Substitutions in a nanobody against a bacterial N-acetyltransferase

Target, a bacterial N-acetyltransferase (possibly one domain of it): MAENYELIDNKERHQYEFHVEKYTPRIEYIKSINGEIFLTHTEVPAGLGGRGIGSQLVEKTLQDIERQQLRLVPLCPFIAGYIHKHPEWRRIVLRGVHV

Binder, the starting nanobody: QVQLVESGGGLVQAGGSLRLACIASGRTSGIPVYAWFRQAPGKEREFVAAINFKEGILYYGESVKGRFTISRDNAKNTVYLQMNRLKPEDTAVYFCAALYREPIGSGSILREVFWGQGTQVTVSS

Backbone model:
Amino acid sequence: MAENYELIDNKERHQYEFHVEKYTPRIEYIKSINGEIFLTHTEVPAGLGGRGIGSQLVEKTLQDIERQQLRLVPLCPFIAGYIHKHPEWRRIVLRGVHV
Amino acid sequence: QVQLVESGGGLVQAGGSLRLACIASGRTSGIPVYAWFRQAPGKEREFVAAINFKEGILYYGESVKGRFTISRDNAKNTVYLQMNRLKPEDTAVYFCAALYREPIGSGSILREVFWGQGTQVTVSS
């Protein structure tokens, strides 16, 4: 099993993040007052590549979005690609969005 | 801080074309994402298209892919939605949105979604 990281919702910077050694992989978001959440940029530092950290970050982020009953608009390739590989997450995607 | 004004809506026959424009004004520098949404009477709001300038990628909704094109004219601070091969099912009020980001002091980031007033598109059979 890969290392398990705690998801942090950084509300001051509007991003989900992990704290991994000296790195802060993150997914930047913007919430609308209409219950949509736009995921607009994902950053996984190159030093963390190949450890499954990006996939774990996305999964925990999507779980938190589902818990909040928000509708997801994935506007970055990393998130869109993850959902393509894990199509069960289409259940939280806003109507009309292609993934 | 940001105002969006849509134009270009109207009545068109099925198979026709329309070009919507969204003119942004105010603090528009650095807006990373513009999007189009639509809402027909009695239905939920539906994603249509987005342009993410930070990623350099365009996004299209399932029902419009291949028929609609989103683009931007930076000189005019305008985002367009070219709508071709229109169907009666495309009838809706179309809304422009800007996903605003502004770093502020103390490491905080201001993030807000600004919406236009909407423009009516009606496609007759």

Enzymes of this kind move an acetyl group from acetyl-CoA onto another molecule. Residues are numbered sequentially along each chain, not by an antibody scheme. Nothing here is measured: the structures are predicted, and each change in binding is a computational model's judgement of a predicted interface.

The target's site is mostly strands and loops. Its greasy parts include Ile30, Phe38, Leu75 and Pro77; its charged parts include Arg13, Arg26, Glu28 and Arg95. In the starting model, the binder's framework residues Phe37, Glu46 and Phe47 lie against the target's 94–97 stretch. Its second variable loop (CDR2) covers target Leu75, Cys76 and Pro77, and its third (CDR3) runs along target residues 12–14, Ile30 and Phe38. Each step below changes the running best, which at first is the starting nanobody.

Problem: Step 1 combines p.Tyr59Trp in CDR2 with p.Arg111His in CDR3. The side chain of Tyr59 hydrogen-bonds to the backbone of target Leu75 and Cys76 and packs on both. Arg111 packs on target His14 and Ile30. Is the pair harmful or helpful to the complex with the target?

Solution: Neither; it is predicted to be roughly neutral. Trp59 keeps the hydrogen bond to Leu75 but not the one to Cys76, while its packing extends to target Pro77 and Ala80. His111 keeps the old packing and adds a hydrogen bond to His14. The larger aromatic surface of Trp probably offsets the lost bond. The running best is unchanged.

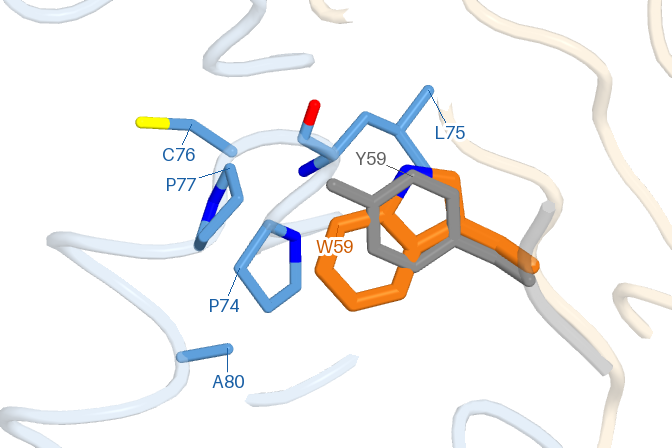
The p.Tyr59Trp substitution, with the old side chain in gray, the new one in orange and target residues Pro74, Leu75, Cys76, Pro77 and Ala80 in blue. The close-ups each come from a single predicted structure, whose polar contacts are dashed; the text follows the consensus of the predictions, so the two can differ.

Problem: Step 2 combines p.Tyr59Asn with p.Gly107Thr in CDR3. Tyr59 has the contacts described above, and the backbone of Gly107 hydrogen-bonds to target Arg13. Would the binder bind better or worse after both?

Solution: Worse, and by a large margin, according to the prediction. Asn59 leaves Leu75 and Cys76 and hydrogen-bonds to the backbone of target His98 instead. Thr107 only grazes Glu12 and Arg13. Nearby, binder Glu46 and Phe47 lose their packing on Arg95 and Val73. Asn has no aromatic ring to cover Leu75, which may explain part of the loss, though the pair isn't separated here. The running best is unchanged.

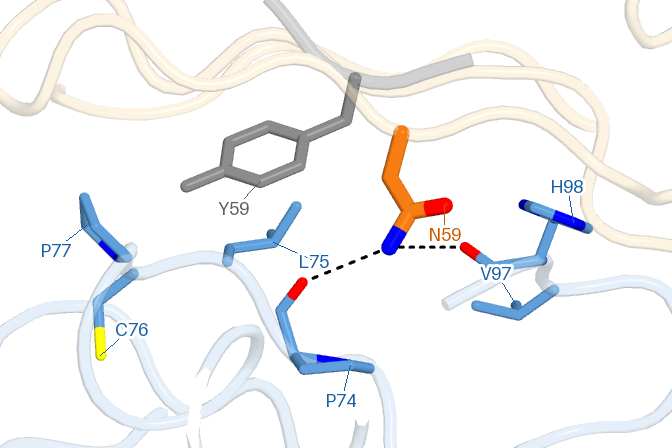
The p.Tyr59Asn substitution, with target residues Pro74, Leu75, Cys76, Pro77, Val97 and His98.

Problem: Step 3 combines p.Asn52Tyr in CDR2 with p.Leu99Ile in CDR3. The side chain of Asn52 hydrogen-bonds to the backbone of target Thr40 and Leu75, and Leu99 packs on target Ile30 and Phe38. Does this pair tend to improve or spoil binding to the target?

Solution: It tends to spoil it, with a large predicted loss. The model can't place either new side chain reliably, so there are no new contacts to describe and nothing to show which substitution matters more. The running best is unchanged.

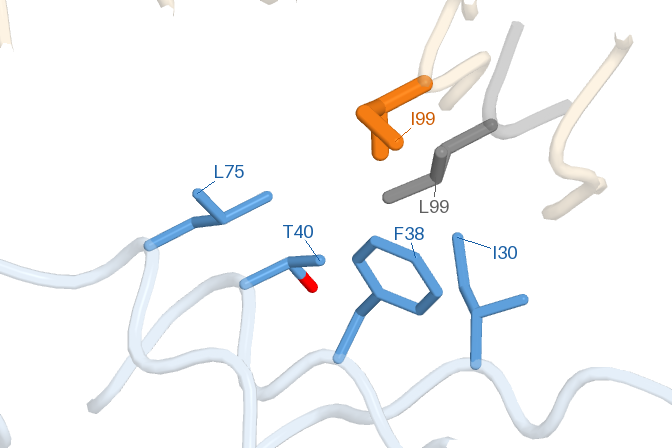
The p.Leu99Ile substitution, with target residues Ile30, Phe38, Thr40 and Leu75.

Problem: Step 4 keeps p.Leu99Ile but pairs it with p.Asn52His. The old residues are the same: Asn52 bonded to the backbone of Thr40 and Leu75, and Leu99 packed on Ile30 and Phe38. Is this pair harmful or helpful to the complex?

Solution: Harmful, again with a large predicted loss. Neither new side chain settles into a dependable position, so the contacts don't explain the result. Both substitutions remain suspects, since position 52 and position 99 have so far changed only together. The running best is unchanged.

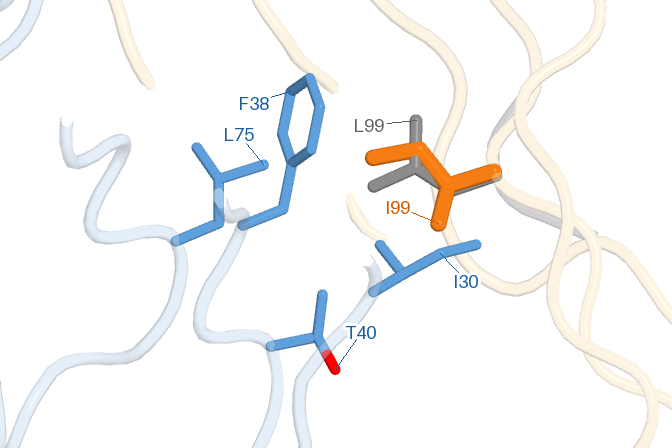
The p.Leu99Ile substitution laid onto the earlier design's pose, with target residues Ile30, Phe38, Thr40 and Leu75.

Problem: Step 5 combines p.Gly107Thr with p.Arg111Ala, both in CDR3. Gly107 offers a backbone hydrogen bond to target Arg13, and Arg111 packs on target His14 and Ile30. Would the binder bind better or worse?

Solution: Better, by prediction. Thr107 merely skims Glu12 and Arg13, but the backbone of neighboring binder Ser106 now hydrogen-bonds to Arg13. Ala111 still packs on His14 and Ile30. Binder Arg101 gains a hydrogen bond to the backbone of Tyr29, and binder Glu62 gains one to His98. The small Ala may leave its neighbors more room, but the two substitutions can't be credited separately. Both are carried forward in the new running best.

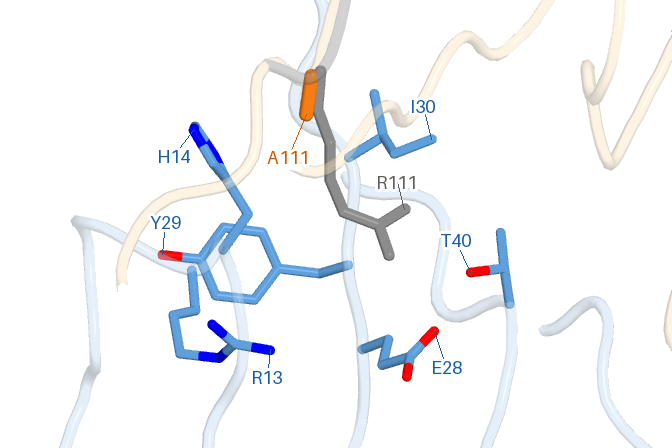
The p.Arg111Ala substitution, with target residues Arg13, His14, Glu28, Tyr29, Ile30 and Thr40.

Problem: Step 6 combines p.Leu99Tyr with p.Arg101Pro in CDR3. Leu99 packs on Ile30 and Phe38. Arg101 forms a salt bridge with target Glu28, packs on Glu28 and Ile30, and hydrogen-bonds through its side chain to the backbone of Arg13, His14 and Tyr29. Does the pair tend to improve or spoil binding?

Solution: It tends to spoil it, and the predicted loss is large. Tyr99 packs on Ile30, Ser32 and Phe38 and hydrogen-bonds to target Glu36, yet Pro101 holds no lasting contact and the whole binder shifts its pose. Pro has no charge to pair with Glu28, a likely contributor. The running best is unchanged.

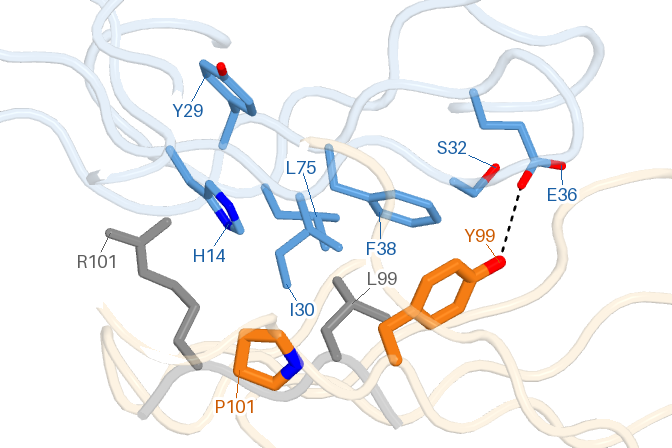
The p.Leu99Tyr and p.Arg101Pro substitutions, with target residues His14, Tyr29, Ile30, Ser32, Glu36, Phe38 and Leu75.

Problem: Step 7 combines p.Ala50Pro in CDR2 with p.Arg101Lys. Ala50 packs on target Leu75, and Arg101 has the salt bridge, packing and three backbone partners just described. Is the pair harmful or helpful to the complex?

Solution: Harmful, with a large predicted loss. Pro50 still packs on Leu75. Lys101 keeps the salt bridge with Glu28 and the packing on Ile30 but loses the hydrogen bonds to Arg13, His14 and Tyr29. Binder Phe47 also loses its packing on Leu75. Positive charge alone seems not to replace everything Arg does, though Pro50 may share the blame. The running best is unchanged.

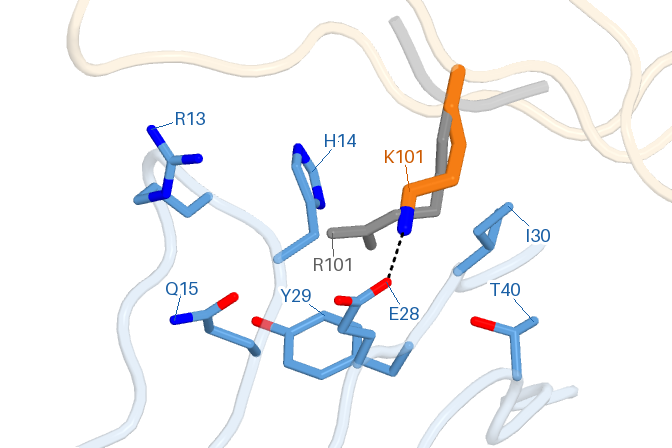
The p.Arg101Lys substitution, with target residues Arg13, His14, Gln15, Glu28, Tyr29, Ile30 and Thr40.

Problem: Step 8 combines p.Pro32Val in the first variable loop (CDR1) with p.Ser108Arg in CDR3. Pro32 has no stable contact with the target, and Ser108 only brushes Glu12 and Arg13. Would the binder bind better or worse?

Solution: Better, the model predicts. Arg108 now packs on Glu12, Val32 lightly touches Ile30, and the neighboring binder Val33 gains packing on Leu75. A positive side chain beside the negative Glu12 is a plausible source of the gain, but Val32 could contribute too. Both substitutions are carried forward in the new running best.

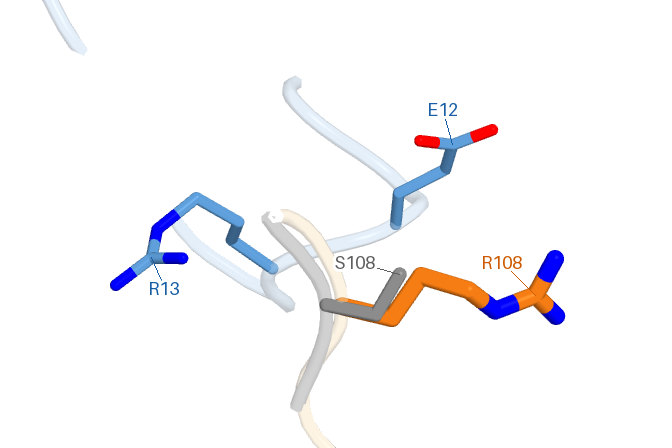
The p.Ser108Arg substitution, with target residues Glu12 and Arg13.

Problem: Step 9 combines p.Asn52Asp with p.Ile109Thr in CDR3. Asn52 hydrogen-bonds to the backbone of Thr40 and Leu75. Ile109 packs on Arg13 and makes backbone hydrogen bonds to Glu12 and His14. Does the pair tend to improve or spoil binding?

Solution: It seems to do neither, by prediction. Asp52 only skirts Thr40 and Leu75, while Thr109 keeps every contact Ile109 had. Binder Glu55 loses its hydrogen bond to His41, and Arg108 its packing on Glu12. The contacts don't explain why these losses cost so little. The running best is unchanged.

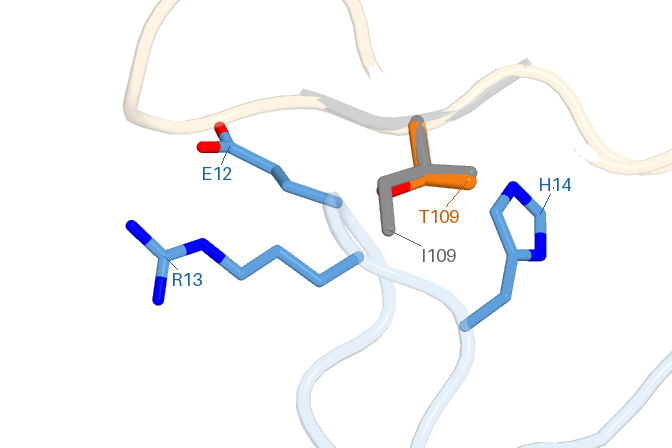
The p.Ile109Thr substitution, with target residues Glu12, Arg13 and His14.

Problem: Step 10 combines p.Asn52Tyr with p.Arg108Asn. Asn52 bonds to the backbone of Thr40 and Leu75, and Arg108 packs on Glu12. Is the pair harmful or helpful to the complex?

Solution: Harmful, with a large predicted loss. Tyr52 keeps both hydrogen bonds and even packs on Leu75, while Asn108 scarcely meets Glu12. Around them, binder Phe47 loses Val73, Ala50 loses Leu75, and Glu55 loses its bond to His41. The bulk of Tyr may disturb its neighbors, though the loss of Arg108 is mixed in. The running best is unchanged.

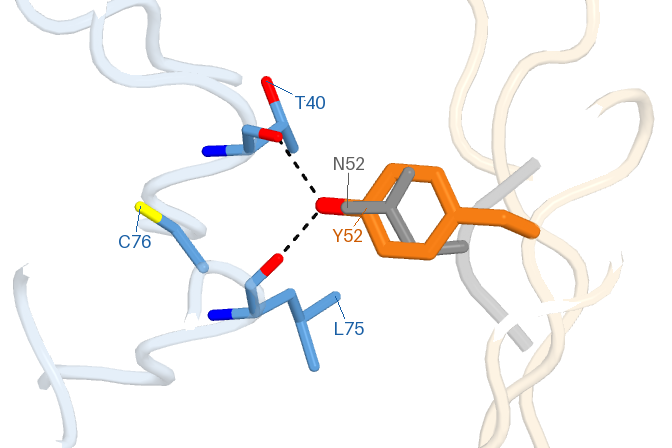
The p.Asn52Tyr substitution, with target residues Thr40, Leu75 and Cys76.

Problem: Step 11 combines p.Lys54Arg in CDR2 with p.Tyr59Trp. Lys54 forms a salt bridge with Glu28 and packs on His41, with the like charge of target Arg26 close by. Tyr59 hydrogen-bonds to the backbone of Leu75 and Cys76 and packs on Leu75. Would the binder bind better or worse?

Solution: Neither; binding should be similar. Arg54 reproduces all of Lys54's contacts, as its matching charge would suggest. Trp59 gives up both hydrogen bonds but packs on Leu75, Cys76, Pro77 and Ala80. The running best is unchanged.

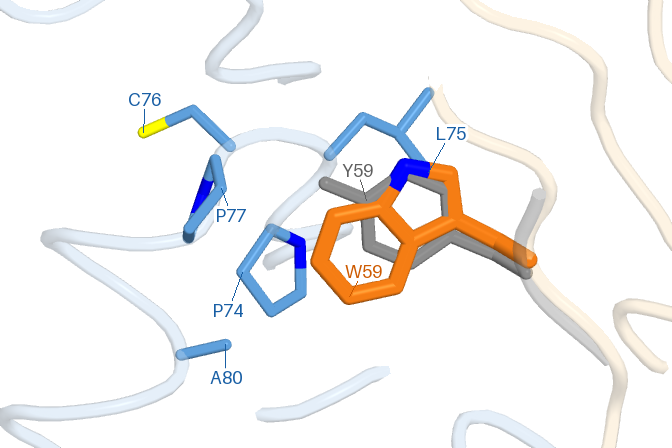
The p.Tyr59Trp substitution, with target residues Pro74, Leu75, Cys76, Pro77 and Ala80.

Problem: Step 12 combines p.Leu99Thr with p.Arg101Asn. Leu99 packs on Ile30 and Phe38; Arg101 pairs with Glu28, packs on Ile30 and bonds to the backbone of Arg13, His14 and Tyr29. Does the pair tend to improve or spoil binding?

Solution: It tends to spoil it, by a plain predicted margin. Thr99 still packs on Ile30 and Phe38, but Asn101 just touches Ile30. Asn is uncharged, so the salt bridge with Glu28 is gone, which probably hurts. The running best is unchanged.

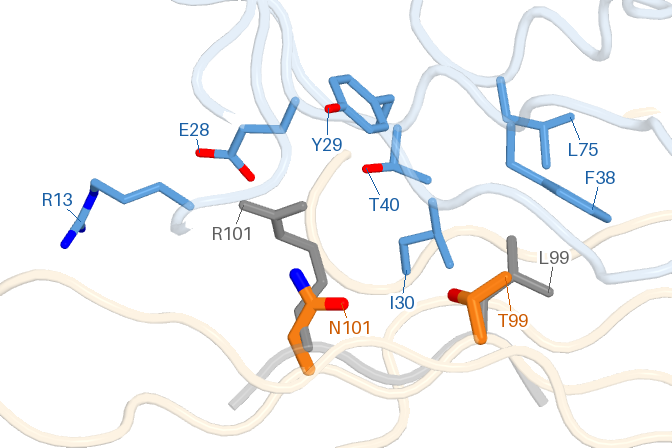
The p.Arg101Asn and p.Leu99Thr substitutions, with target residues Arg13, Glu28, Tyr29, Ile30, Phe38, Thr40 and Leu75.

Problem: Step 13 combines p.Gly30Ser in CDR1 with p.Ile109Val. Gly30 has no stable contact with the target. Ile109 packs on Arg13 and has its backbone bonds to Glu12 and His14. Is the pair harmful or helpful to the complex?

Solution: Neither; roughly neutral, by prediction. Ser30 also stays out of contact, and Val109 keeps all of Ile109's contacts. Val is only slightly smaller and just as greasy, which fits the result. The running best is unchanged.

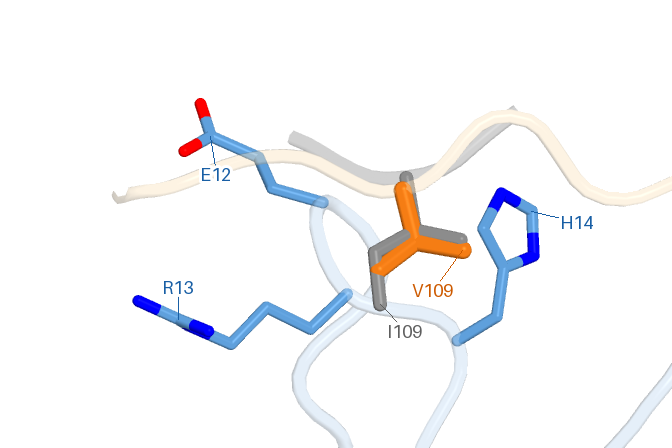
The p.Ile109Val substitution, with target residues Glu12, Arg13 and His14.

Problem: Step 14 repeats p.Ile109Val, now with p.Leu110Lys in CDR3. Ile109 has the contacts just given, while Leu110 has no stable contact with the target. Would the binder bind better or worse?

Solution: Neither; the prediction is for similar binding. Val109 again preserves the contacts, and Lys110 makes none that last. A side chain that doesn't meet the target has little obvious way to alter the interface. The running best is unchanged.

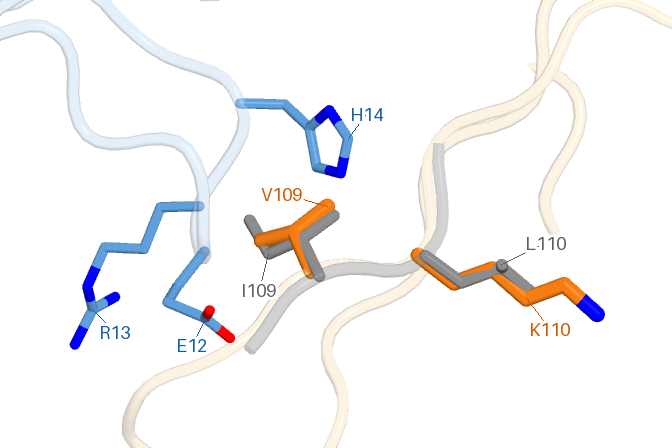
The p.Ile109Val and p.Leu110Lys substitutions, with target residues Glu12, Arg13 and His14.

Problem: Step 15 combines p.Lys54Met with p.Arg101Glu. Lys54 and Arg101 both form salt bridges with Glu28; Lys54 also packs on His41, and Arg101 also bonds to the backbone of Arg13, His14 and Tyr29. Does the pair tend to improve or spoil binding?

Solution: It tends to spoil it, by a plain predicted margin. Met54 keeps only the packing on His41. Glu101 still packs on Ile30 but sets a negative charge near the negative Glu28. Losing both salt bridges, with repulsion added, is the likely reason. The running best is unchanged.

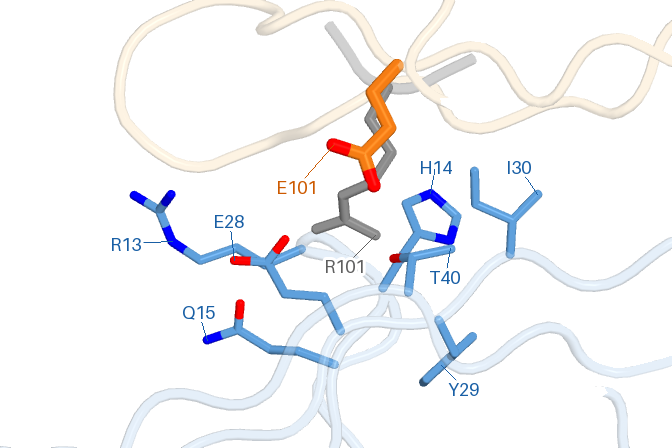
The p.Arg101Glu substitution, with target residues Arg13, His14, Gln15, Glu28, Tyr29, Ile30 and Thr40.

Problem: Step 16 combines p.Leu99Phe with p.Arg101Tyr. Leu99 packs on Ile30 and Phe38, and Arg101 has its salt bridge with Glu28, its packing and its three backbone partners. Is the pair harmful or helpful to the complex?

Solution: Harmful, with a large predicted loss. Phe99 packs on the same two residues. Tyr101 keeps the bonds to Arg13 and His14 and the packing on Glu28 and Ile30, but loses the bond to Tyr29 and the salt bridge. Binder Val33 also loses Leu75. The missing positive charge probably matters, though Phe99 may add to the harm. The running best is unchanged.

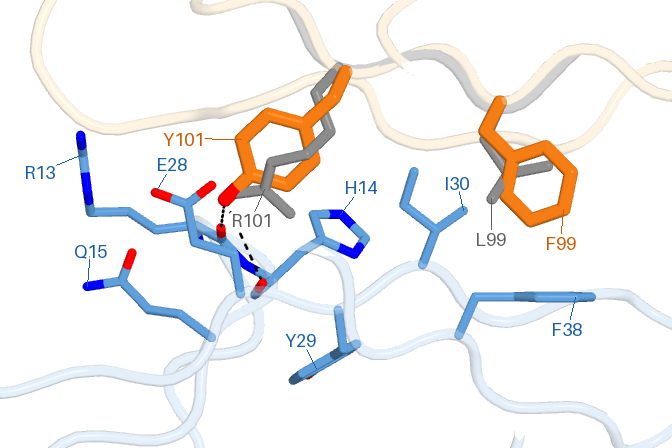
The p.Arg101Tyr and p.Leu99Phe substitutions, with target residues Arg13, His14, Gln15, Glu28, Tyr29, Ile30 and Phe38.

The overall best is therefore the design from step 8, which carries p.Pro32Val, p.Gly107Thr, p.Ser108Arg and p.Arg111Ala. It is predicted to bind far better than the starting nanobody.

Final binder: QVQLVESGGGLVQAGGSLRLACIASGRTSGIVVYAWFRQAPGKEREFVAAINFKEGILYYGESVKGRFTISRDNAKNTVYLQMNRLKPEDTAVYFCAALYREPIGSTRILAEVFWGQGTQVTVSS

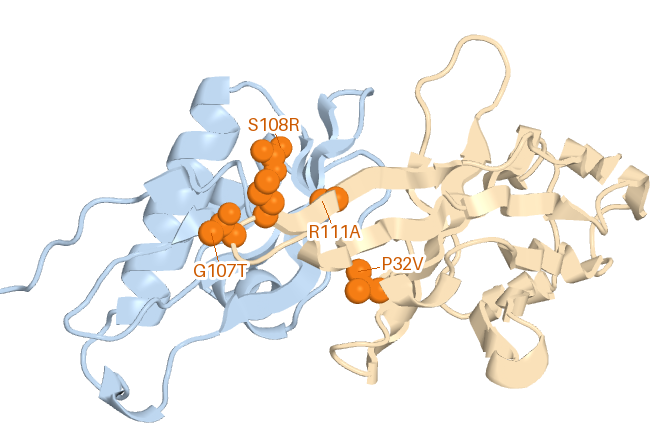
The whole final complex, with the target in pale blue, the binder in pale orange and the side chains that differ from the start as orange spheres.

What does this target want from a binder? The predictions favor Arg at binder position 101, where it meets Glu28 and the backbone of Arg13, His14 and Tyr29. All five replacements tried there, Lys included, came with losses, though always beside another substitution. They also favor Leu at 99 against Ile30 and Phe38; Ile, Tyr, Thr and Phe all accompanied losses, again never alone.

At 59, a large aromatic looks right for the Leu75 patch: Trp did about as well as Tyr, while Asn came with a large loss. At 54, a positive side chain suits Glu28, and Arg serves like Lys. At 52, Asn is the safe choice; Asp was tolerated, but Tyr and His appeared only in pairs that fell far behind. Position 109 is forgiving, accepting Val or Thr while its backbone bonds persist.

Along the target's 12–14 edge, the predictions favor the set of Thr107, Arg108 and a small Ala111, without showing how much each contributes. What to avoid is chiefly a neutral or negative side chain facing Glu28, and a small polar one over Leu75.